The target is a bacterial RidA family protein.

Target sequence: MTTRHMPDLGTLDYIPAAAMADLGFSSVVISDGLVFVSGVAPIQGPEFAIVGAGDLGSQCEYVLKVLAGSLESVGSSAREILDITVYLTGTTEIGSKYTEIAPQLAAFVGEDRPTATAVGVTSLFLPEQQIEIRAVAKVSQ

Starting nanobody, numbered sequentially along the chain: EVQLVESGGGVVQPGGSLRLSCVASRIAFGYKSMAWYRQTPGNQRDWLATILGKGSTFYADSVKGRFTVSRDNAKNTVYLQMNSLRPEDTALYYCRDFTDDYWGQGTLVTVSS

Predicted complex (target, then binder):
């Protein structure tokens, strides 16, 4: 059975559910005990405002908060993440960018470390966006 | 090269109406998300309204109920209908393609008694 969710994340003021629908995606899809989370971007509200312009660490912090909230809203958590993909803007120095935010990721996932990919891309949804994180998790027991 | 051109600005009395247009050249709007902003001297641009590719619209609280954004994709045009205008609506008005970060040069709206 497959269910689709666009949770209300309260004061995080993420992308509105109606905007995601217009753009053709769901925030979270659950199927057969697996939780698929759309790439989380540092974007707030119906104006699609960038969070943390020029500051990769601030963008990562916001993205992880939204990811945590999305997982928790459907009975999952960062501890249940199985796989994570980190998209970083840039054509060089991607290892240095990953190393910059690696402590934030380590604190977020804790000891239950997921499989991971980090990759550089030329651009993301907004011109000032430096990071996007996609995750696959399981539902909590 | 994409160009966005705003038009329809002018001088109106308080309580009046204006309709702004934003026309894109060299690219179809189609799926593009477009927004309207305004700017007063010495201030940053303020977001007013967003229209998404399938027609969903969003408004800043300051203009909700008075302004309406719409689009005509056949004409590559986005509109801002401004009703019940107030002196504080006096500004330079811009349209924006915020995903590719294109801005127009702006059209001036002056609301004065």
């Amino acid at each position: 059975m497959t269910t689709r969710h666009m949770p209300d994340l309260g004061t995080l003021d993420y992308i509105p559910a109606a905007a995601m629908a217009d753009l053709g995606f769901s925030s979270v899809v659950i199927s057969d005990g697996l939780v698929f989370v759309s790439g989380v971007a540092p974007i707030q509200g119906p104006e699609f405002a960038i969070v943390g312009a020029g500051d990769l660490g601030s963008q990562c912090e916001y993205v992880l908060k939204v990811l945590a909230g999305s997982l928790e809203s459907v009975g999952s958590s960062a501890r249940e993440i199985l796989d994570i993909t980190v998209y970083l803007t840039g054509t060089t120095e991607i290892g240095s960018k990953y190393t910059e935010i690696a402590p934030q990721l380590a604190a977020f996932v804790g000891e239950d470390r997921p499989t991971a990919t980090a990759v550089g891309v030329t651009s993301l949804f907004l011109p000032e966006q430096q990071i996007e994180i996609r995750a696959v998790a399981k539902v909590s027991q | 090269e994409v160009q966005l051109v705003e038009s329809g600005g002018g001088v109106v009395q308080p309580g009046g109406s204006l309709r702004l247009s934003c026309v894109a050249s060299r690219i179809a709007f189609g799926y593009k998300s477009m927004a309207w902003y305004r700017q007063t001297p010495g201030n940053q641009r303020d977001w007013l309204a967003t229209i998404l590719g399938k027609g969903s619209t969003f408004y800043a609280d300051s203009v909700k109920g008075r302004f309406t954004v719409s689009r005509d994709n056949a004409k590559n045009t986005v509109y801002l209908q401004m009703n019940s205008l107030r002196p504080e609506d006096t500004a330079l008005y811009y349209c924006r393609d915020f995903t590719d970060d294109y801005w127009g040069q702006g059209t001036l709206v002056t609301v004065s008694s």

All structures here are models, and every effect on binding comes from a computed interface score rather than from an experiment.

## Trial 1: Positions 54 and 98

Q: What do K54R in the binder's CDR2 loop and F98H in CDR3 do together?

A: They bring a predicted loss. R54 keeps the lysine's contact and backbone hydrogen bond with target D22. H98 still meets target F48 and adds E47, but binder L52 loses touch with F48. Polar histidine may suit that aromatic neighbor less well, though neither mutation is tested alone.

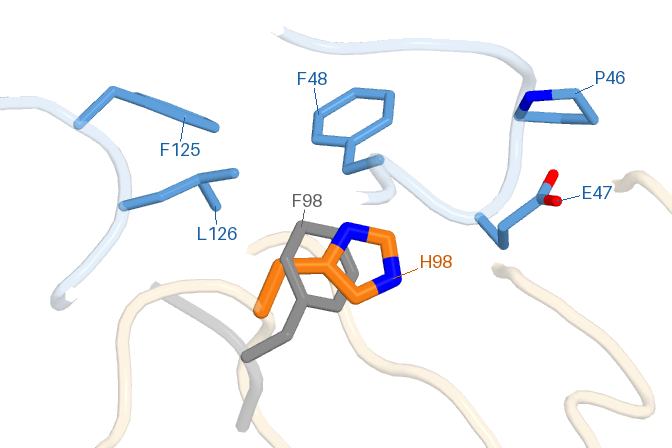
F98H near target E47 and F48, with the old side chain gray, the new one orange and target residues blue. The close-ups each come from a single predicted structure, whose polar contacts are dashed; the text goes by what most predictions agree on, which may be fewer bonds.

## Trial 2: Positions 33, 52 and 98

Q: How does the starting design respond to S33T in CDR1, with L52F and F98Y?

A: The variant is far inferior by the score. In the parent sequence, S33 grazes target L23, L52 lies against target A19, D22 and F48, and F98 also meets F48. All three side chains grow, but the variant cannot be placed reliably on the target, so its contacts offer no explanation.

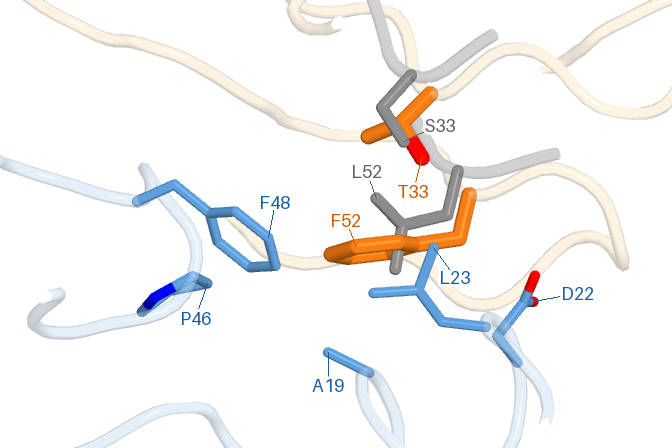
L52F and S33T with target A19, D22, L23 and F48.

## Trial 3: Position 53

Q: What happens with G53P, in CDR2?

A: The modelled interface improves. Glycine's backbone hydrogen bond to target D22 disappears, and the proline ring rests against target L23 instead. This nonpolar contact, perhaps helped by a stiffer loop, seems to outweigh the lost bond. G53P joins the parent sequence.

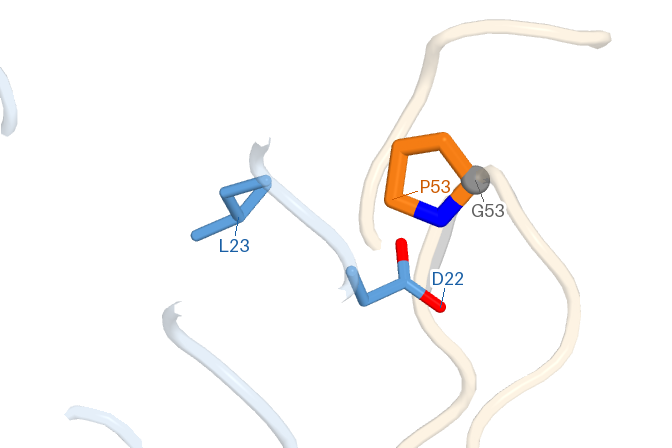
G53P beside target D22 and L23.

## Trial 4: Position 54

Q: What is the effect of K54N?

A: The modelled interaction gets much weaker. K54 lies against target D22 and hydrogen bonds to it through the backbone, whereas N54 has no consistent partner and the nanobody sits in a different pose. A long, positive side chain may help hold the loop beside the acidic D22, although the changed pose makes a local explanation uncertain.

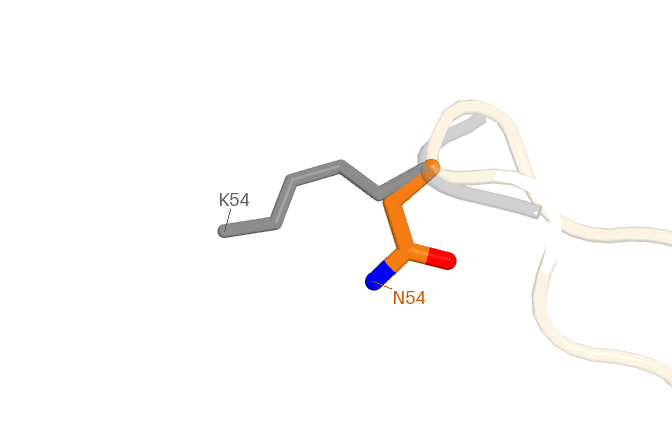
K54N, with the old binder laid onto the new pose and no target residue close enough to draw.

## Trial 5: Positions 56, 99 and 101

Q: How do S56Q in CDR2 and T99F and D101M in CDR3 fare?

A: The combination is computed to be unfavorable. Q56 reaches target A18 and keeps the backbone hydrogen bond to D22, but loses the one made by serine's hydroxyl. F99 extends from target F125 to L126, and M101 stays against target P127. Binder L52 also loses target F48. The added nonpolar surface apparently does not make up for these losses.

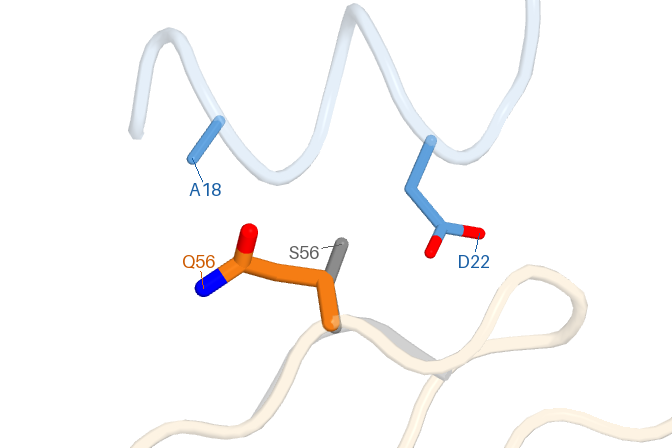
S56Q next to target A18 and D22.

## Trial 6: Position 52

Q: What does L52F do on its own?

A: The score is essentially unchanged. Phenylalanine keeps leucine's contacts with target A19, D22 and F48 and adds L23. There seems to be room for a ring here, but the extra contact brings no clear predicted benefit. The parent sequence keeps L52.

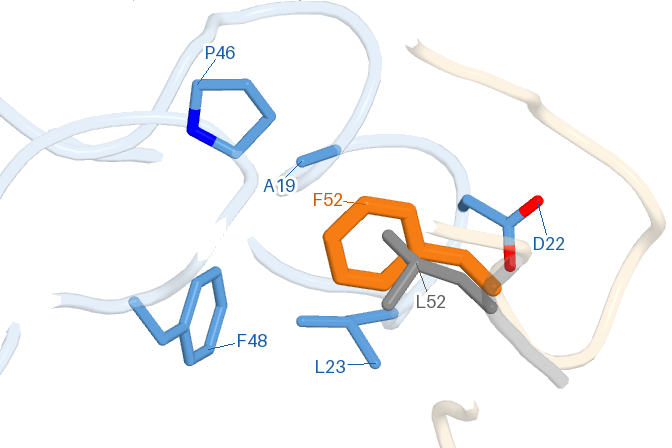
L52F among target A19, D22, L23 and F48.

## Trial 7: Positions 33 and 98

Q: What comes of pairing S33Q with F98M?

A: The result is a large predicted loss. Where serine only brushes target L23, Q33 reaches L23, F48 and F125. M98 keeps target F48 and adds E47. Meanwhile, binder L52 loses F48 and binder T99 loses F125. Glutamine may be placing a polar amide among greasy side chains while displacing its neighbors, but methionine could share the blame.

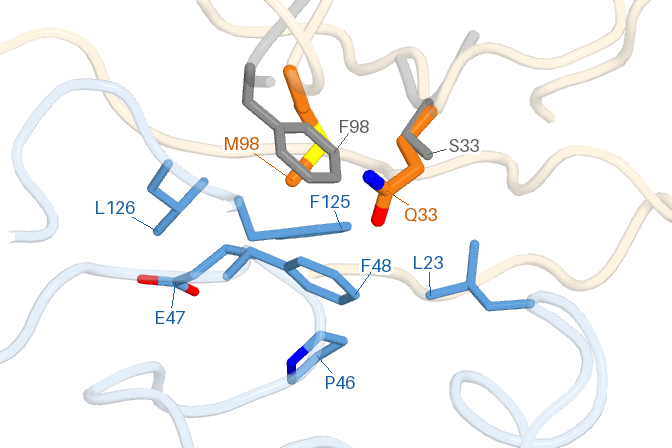
F98M and S33Q with target L23, E47, F48 and F125.

## Trial 8: Position 50

Q: How does T50I, in CDR2, affect the design?

A: The modelled interface deteriorates sharply. T50 hydrogen bonds to the backbone of target P46. Isoleucine has no hydroxyl to do so and leans on target F48 instead, while the contact with target F125 passes from binder T99 to F98. The hydrogen bond is probably an anchor that nonpolar contact cannot replace.

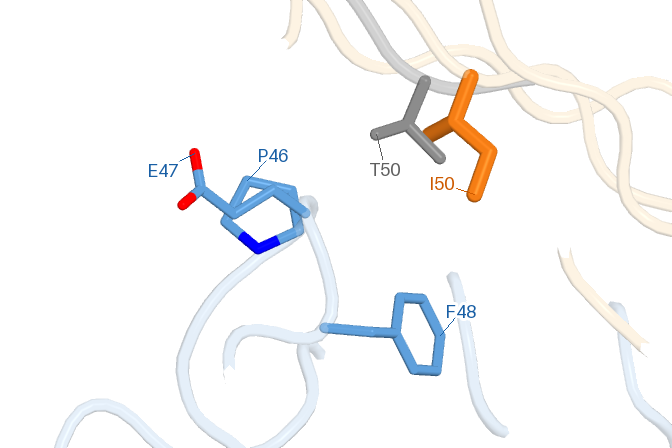
T50I near target P46, E47 and F48.

## Trial 9: Positions 52 and 56

Q: What happens when L52F is combined with S56T?

A: The pair is superior by the score. F52 again adds target L23. T56 preserves serine's backbone and side-chain hydrogen bonds to target D22 and also touches A18, which binder F58 gives up. Binder F98 picks up target E47.

Since L52F alone is neutral, the gain likely comes from threonine, alone or in concert with the ring. It adds a methyl group while keeping the hydroxyl that glutamine lacks. Both mutations enter the parent sequence.

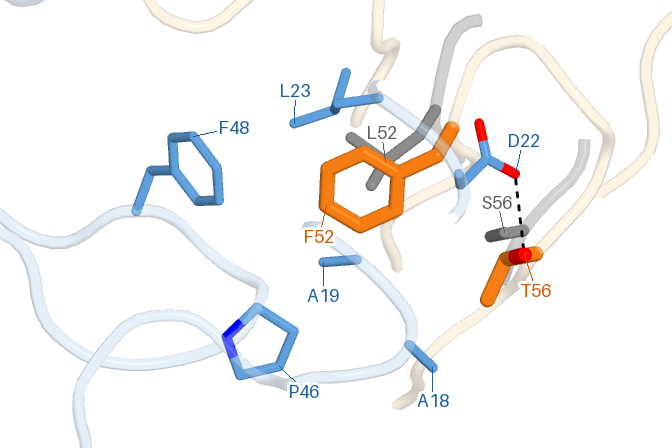
L52F and S56T with target A18, A19, D22, L23 and F48.

## Trial 10: Positions 53, 98 and 99

Q: What do P53L, F98Y and T99N do as a set?

A: They are computed to be highly unfavorable. L53 regains the backbone hydrogen bond to target D22 but gives up proline's contact with L23. Y98 meets target E47 and F48 just as phenylalanine does. N99 only skims target F125 and P127, where threonine sits against F125. Looser nonpolar contact in both loops is a plausible cause.

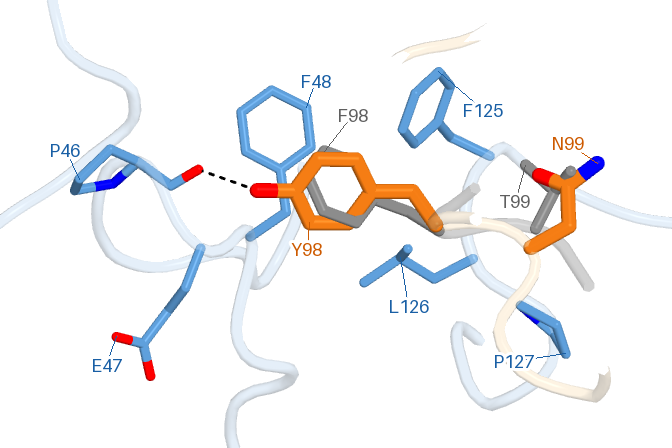
F98Y and T99N with target E47, F48, F125 and P127.

## Trial 11: Positions 33, 52 and 55

Q: How does the parent sequence take S33G, F52W and G55L?

A: The modelled interaction weakens greatly. G33 loses serine's faint touch on target L23, W52 adds target F125 to phenylalanine's contacts, and L55 keeps the backbone hydrogen bond to target D22. Elsewhere, binder T50 loses its bond to target P46, P53 leaves target L23, and T99 leaves target F125. The added bulk may push these established contacts apart.

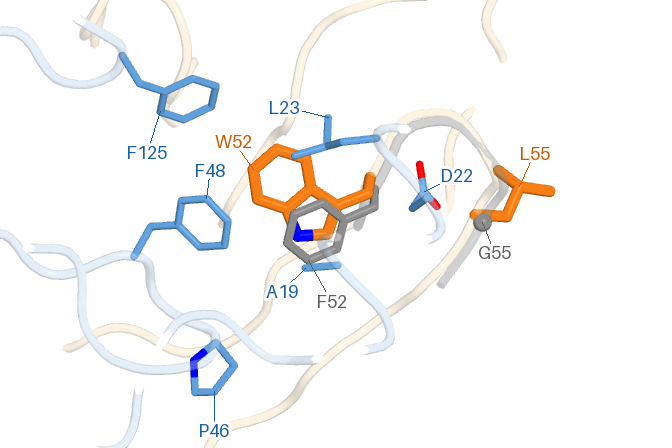
F52W and G55L with target D22, L23, P46, F48 and F125.

## Trial 12: Positions 53 and 98

Q: What is the outcome of P53T with F98W?

A: This variant is far inferior by the score. T53 hydrogen bonds to target D22 through both backbone and side chain, but no longer touches L23. W98 keeps target F48 and trades E47 for F125 and L126. The new contacts may fail to compensate for losing proline, or tryptophan may be too large, and this trial cannot tell which.

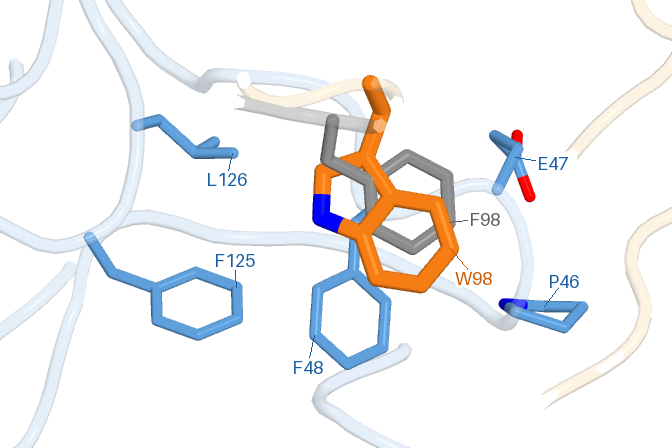
F98W among target E47, F48, F125 and L126.

## Trial 13: Positions 53 and 55

Q: What follows from P53D and G55S?

A: A predicted loss follows. D53 exchanges the contact with target L23 for a backbone hydrogen bond to D22, putting a negative charge near another acid. S55 loses glycine's backbone bond and scarcely reaches D22. Binder K54 gains a hydrogen bond to the D22 backbone, while binder D101 loses target P127. Charge repulsion and an altered loop shape could both contribute.

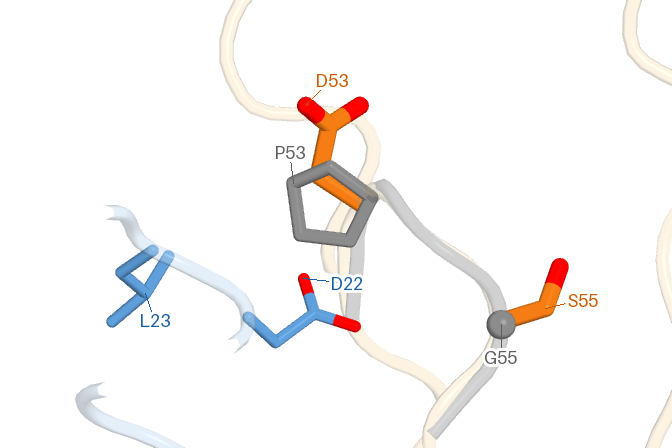
P53D and G55S beside target D22 and L23.

## Trial 14: Positions 52, 56 and 58

Q: How do F52L, T56K and F58I, all in CDR2, fare together?

A: They are computed to be very unfavorable. The model finds no dependable placement for the variant, so its new contacts are unknown. The mutations remove the F52 ring that reaches target L23, the T56 hydroxyl bonded to target D22, and the F58 ring against target P16, A19 and P46. Leucine is tolerated at 52 in earlier designs, so suspicion falls more on the other two.

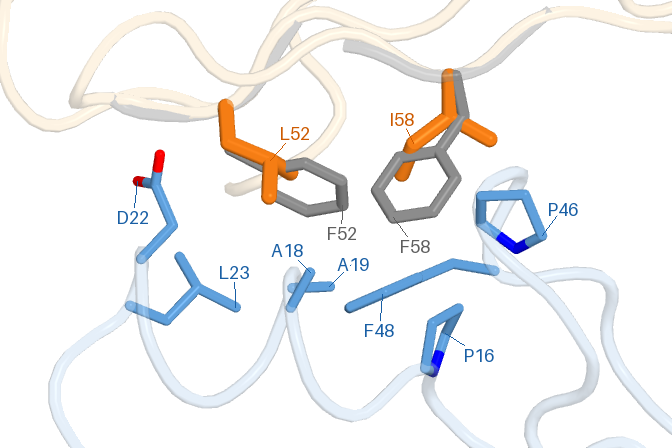
F52L and F58I, with the variant laid onto the earlier design's pose near target P16, A19, L23 and P46.

## Trial 15: Positions 33, 98 and 101

Q: What do S33I, F98V and D101T do together?

A: The modelled interaction gets stronger. I33 goes from serine's glancing contact with target L23 to nestling against L23, F48 and F125. The smaller V98 keeps target F48 and lets go of E47, and T101 holds target P127 without aspartate's charge.

I33 reaches the same residues as glutamine does in trial 7, but it is wholly nonpolar and its neighbors keep their contacts. Valine may leave it room, though no single mutation can take the credit. All three join the parent sequence.

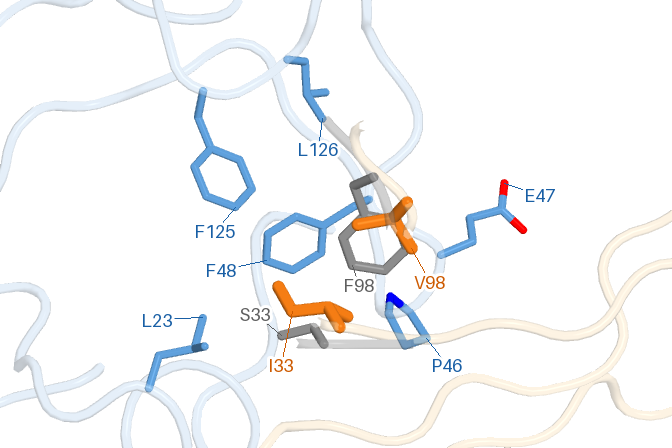
F98V and S33I with target L23, E47, F48 and F125.

## Trial 16: Position 52

Q: What does F52H do?

A: The modelled interface deteriorates. H52 retains target A19, D22 and F48 but loses L23. Binder P53 also loses L23, while binder F58 regains target A18. Since leucine and phenylalanine perform alike here, histidine's polarity probably matters more than its smaller size. The parent sequence keeps F52.

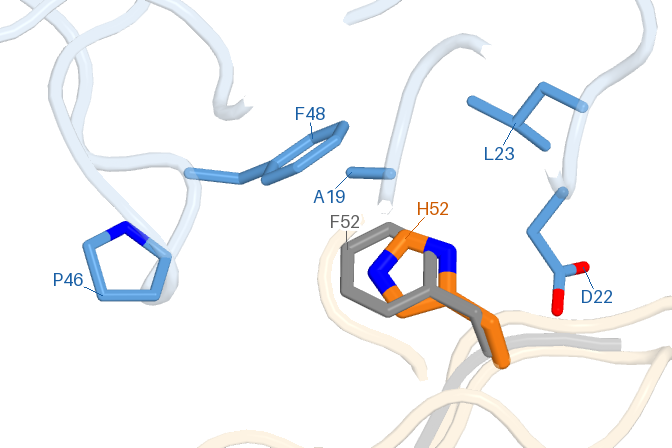
F52H among target A19, D22, L23 and F48.

## What the predictions favor

The best design is the one from trial 15, carrying S33I, L52F, G53P, S56T, F98V and D101T. It is far superior to the start by the score, and its interface is modelled with confidence.

Final sequence: EVQLVESGGGVVQPGGSLRLSCVASRIAFGYKIMAWYRQTPGNQRDWLATIFPKGTTFYADSVKGRFTVSRDNAKNTVYLQMNSLRPEDTALYYCRDVTDTYWGQGTLVTVSS

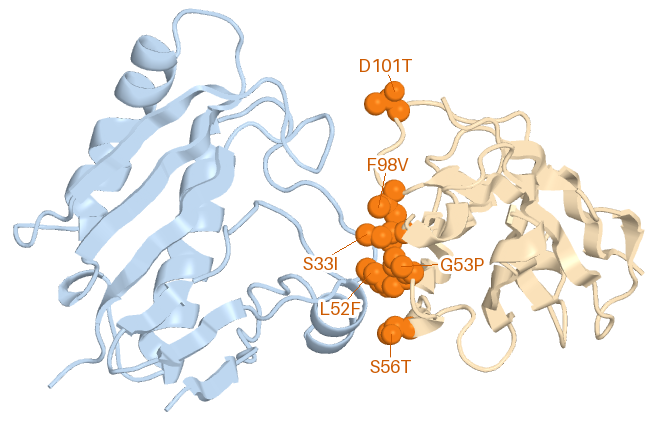
The final complex, with the target pale blue, the binder pale orange and the side chains that differ from the start as orange spheres.

The predictions favor nonpolar cover for target L23, F48 and F125. The binder supplies it with phenylalanine at 52, proline at 53 and, as part of a joint change, isoleucine at 33 with a compact valine at 98. T99 and T101 meet target F125 and P127. Framework W47, never mutated, rests against target P46 and E47, and F58 covers target P16, A19 and P46.

The polar anchors are target D22 and the P46 backbone. For D22, the models prefer binder K54, a glycine at 55 and a small hydroxyl side chain at 56, ideally threonine. For P46, they prefer the hydroxyl of binder T50.

The predictions argue against losing that hydroxyl, shortening K54 to asparagine or putting a polar ring at 52. With less certainty, because the mutations come in groups, they also disfavor tryptophan at 52 or 98, glutamine at 33 and replacing P53. Extra contacts alone are a poor guide, especially when they displace ones the binder already makes.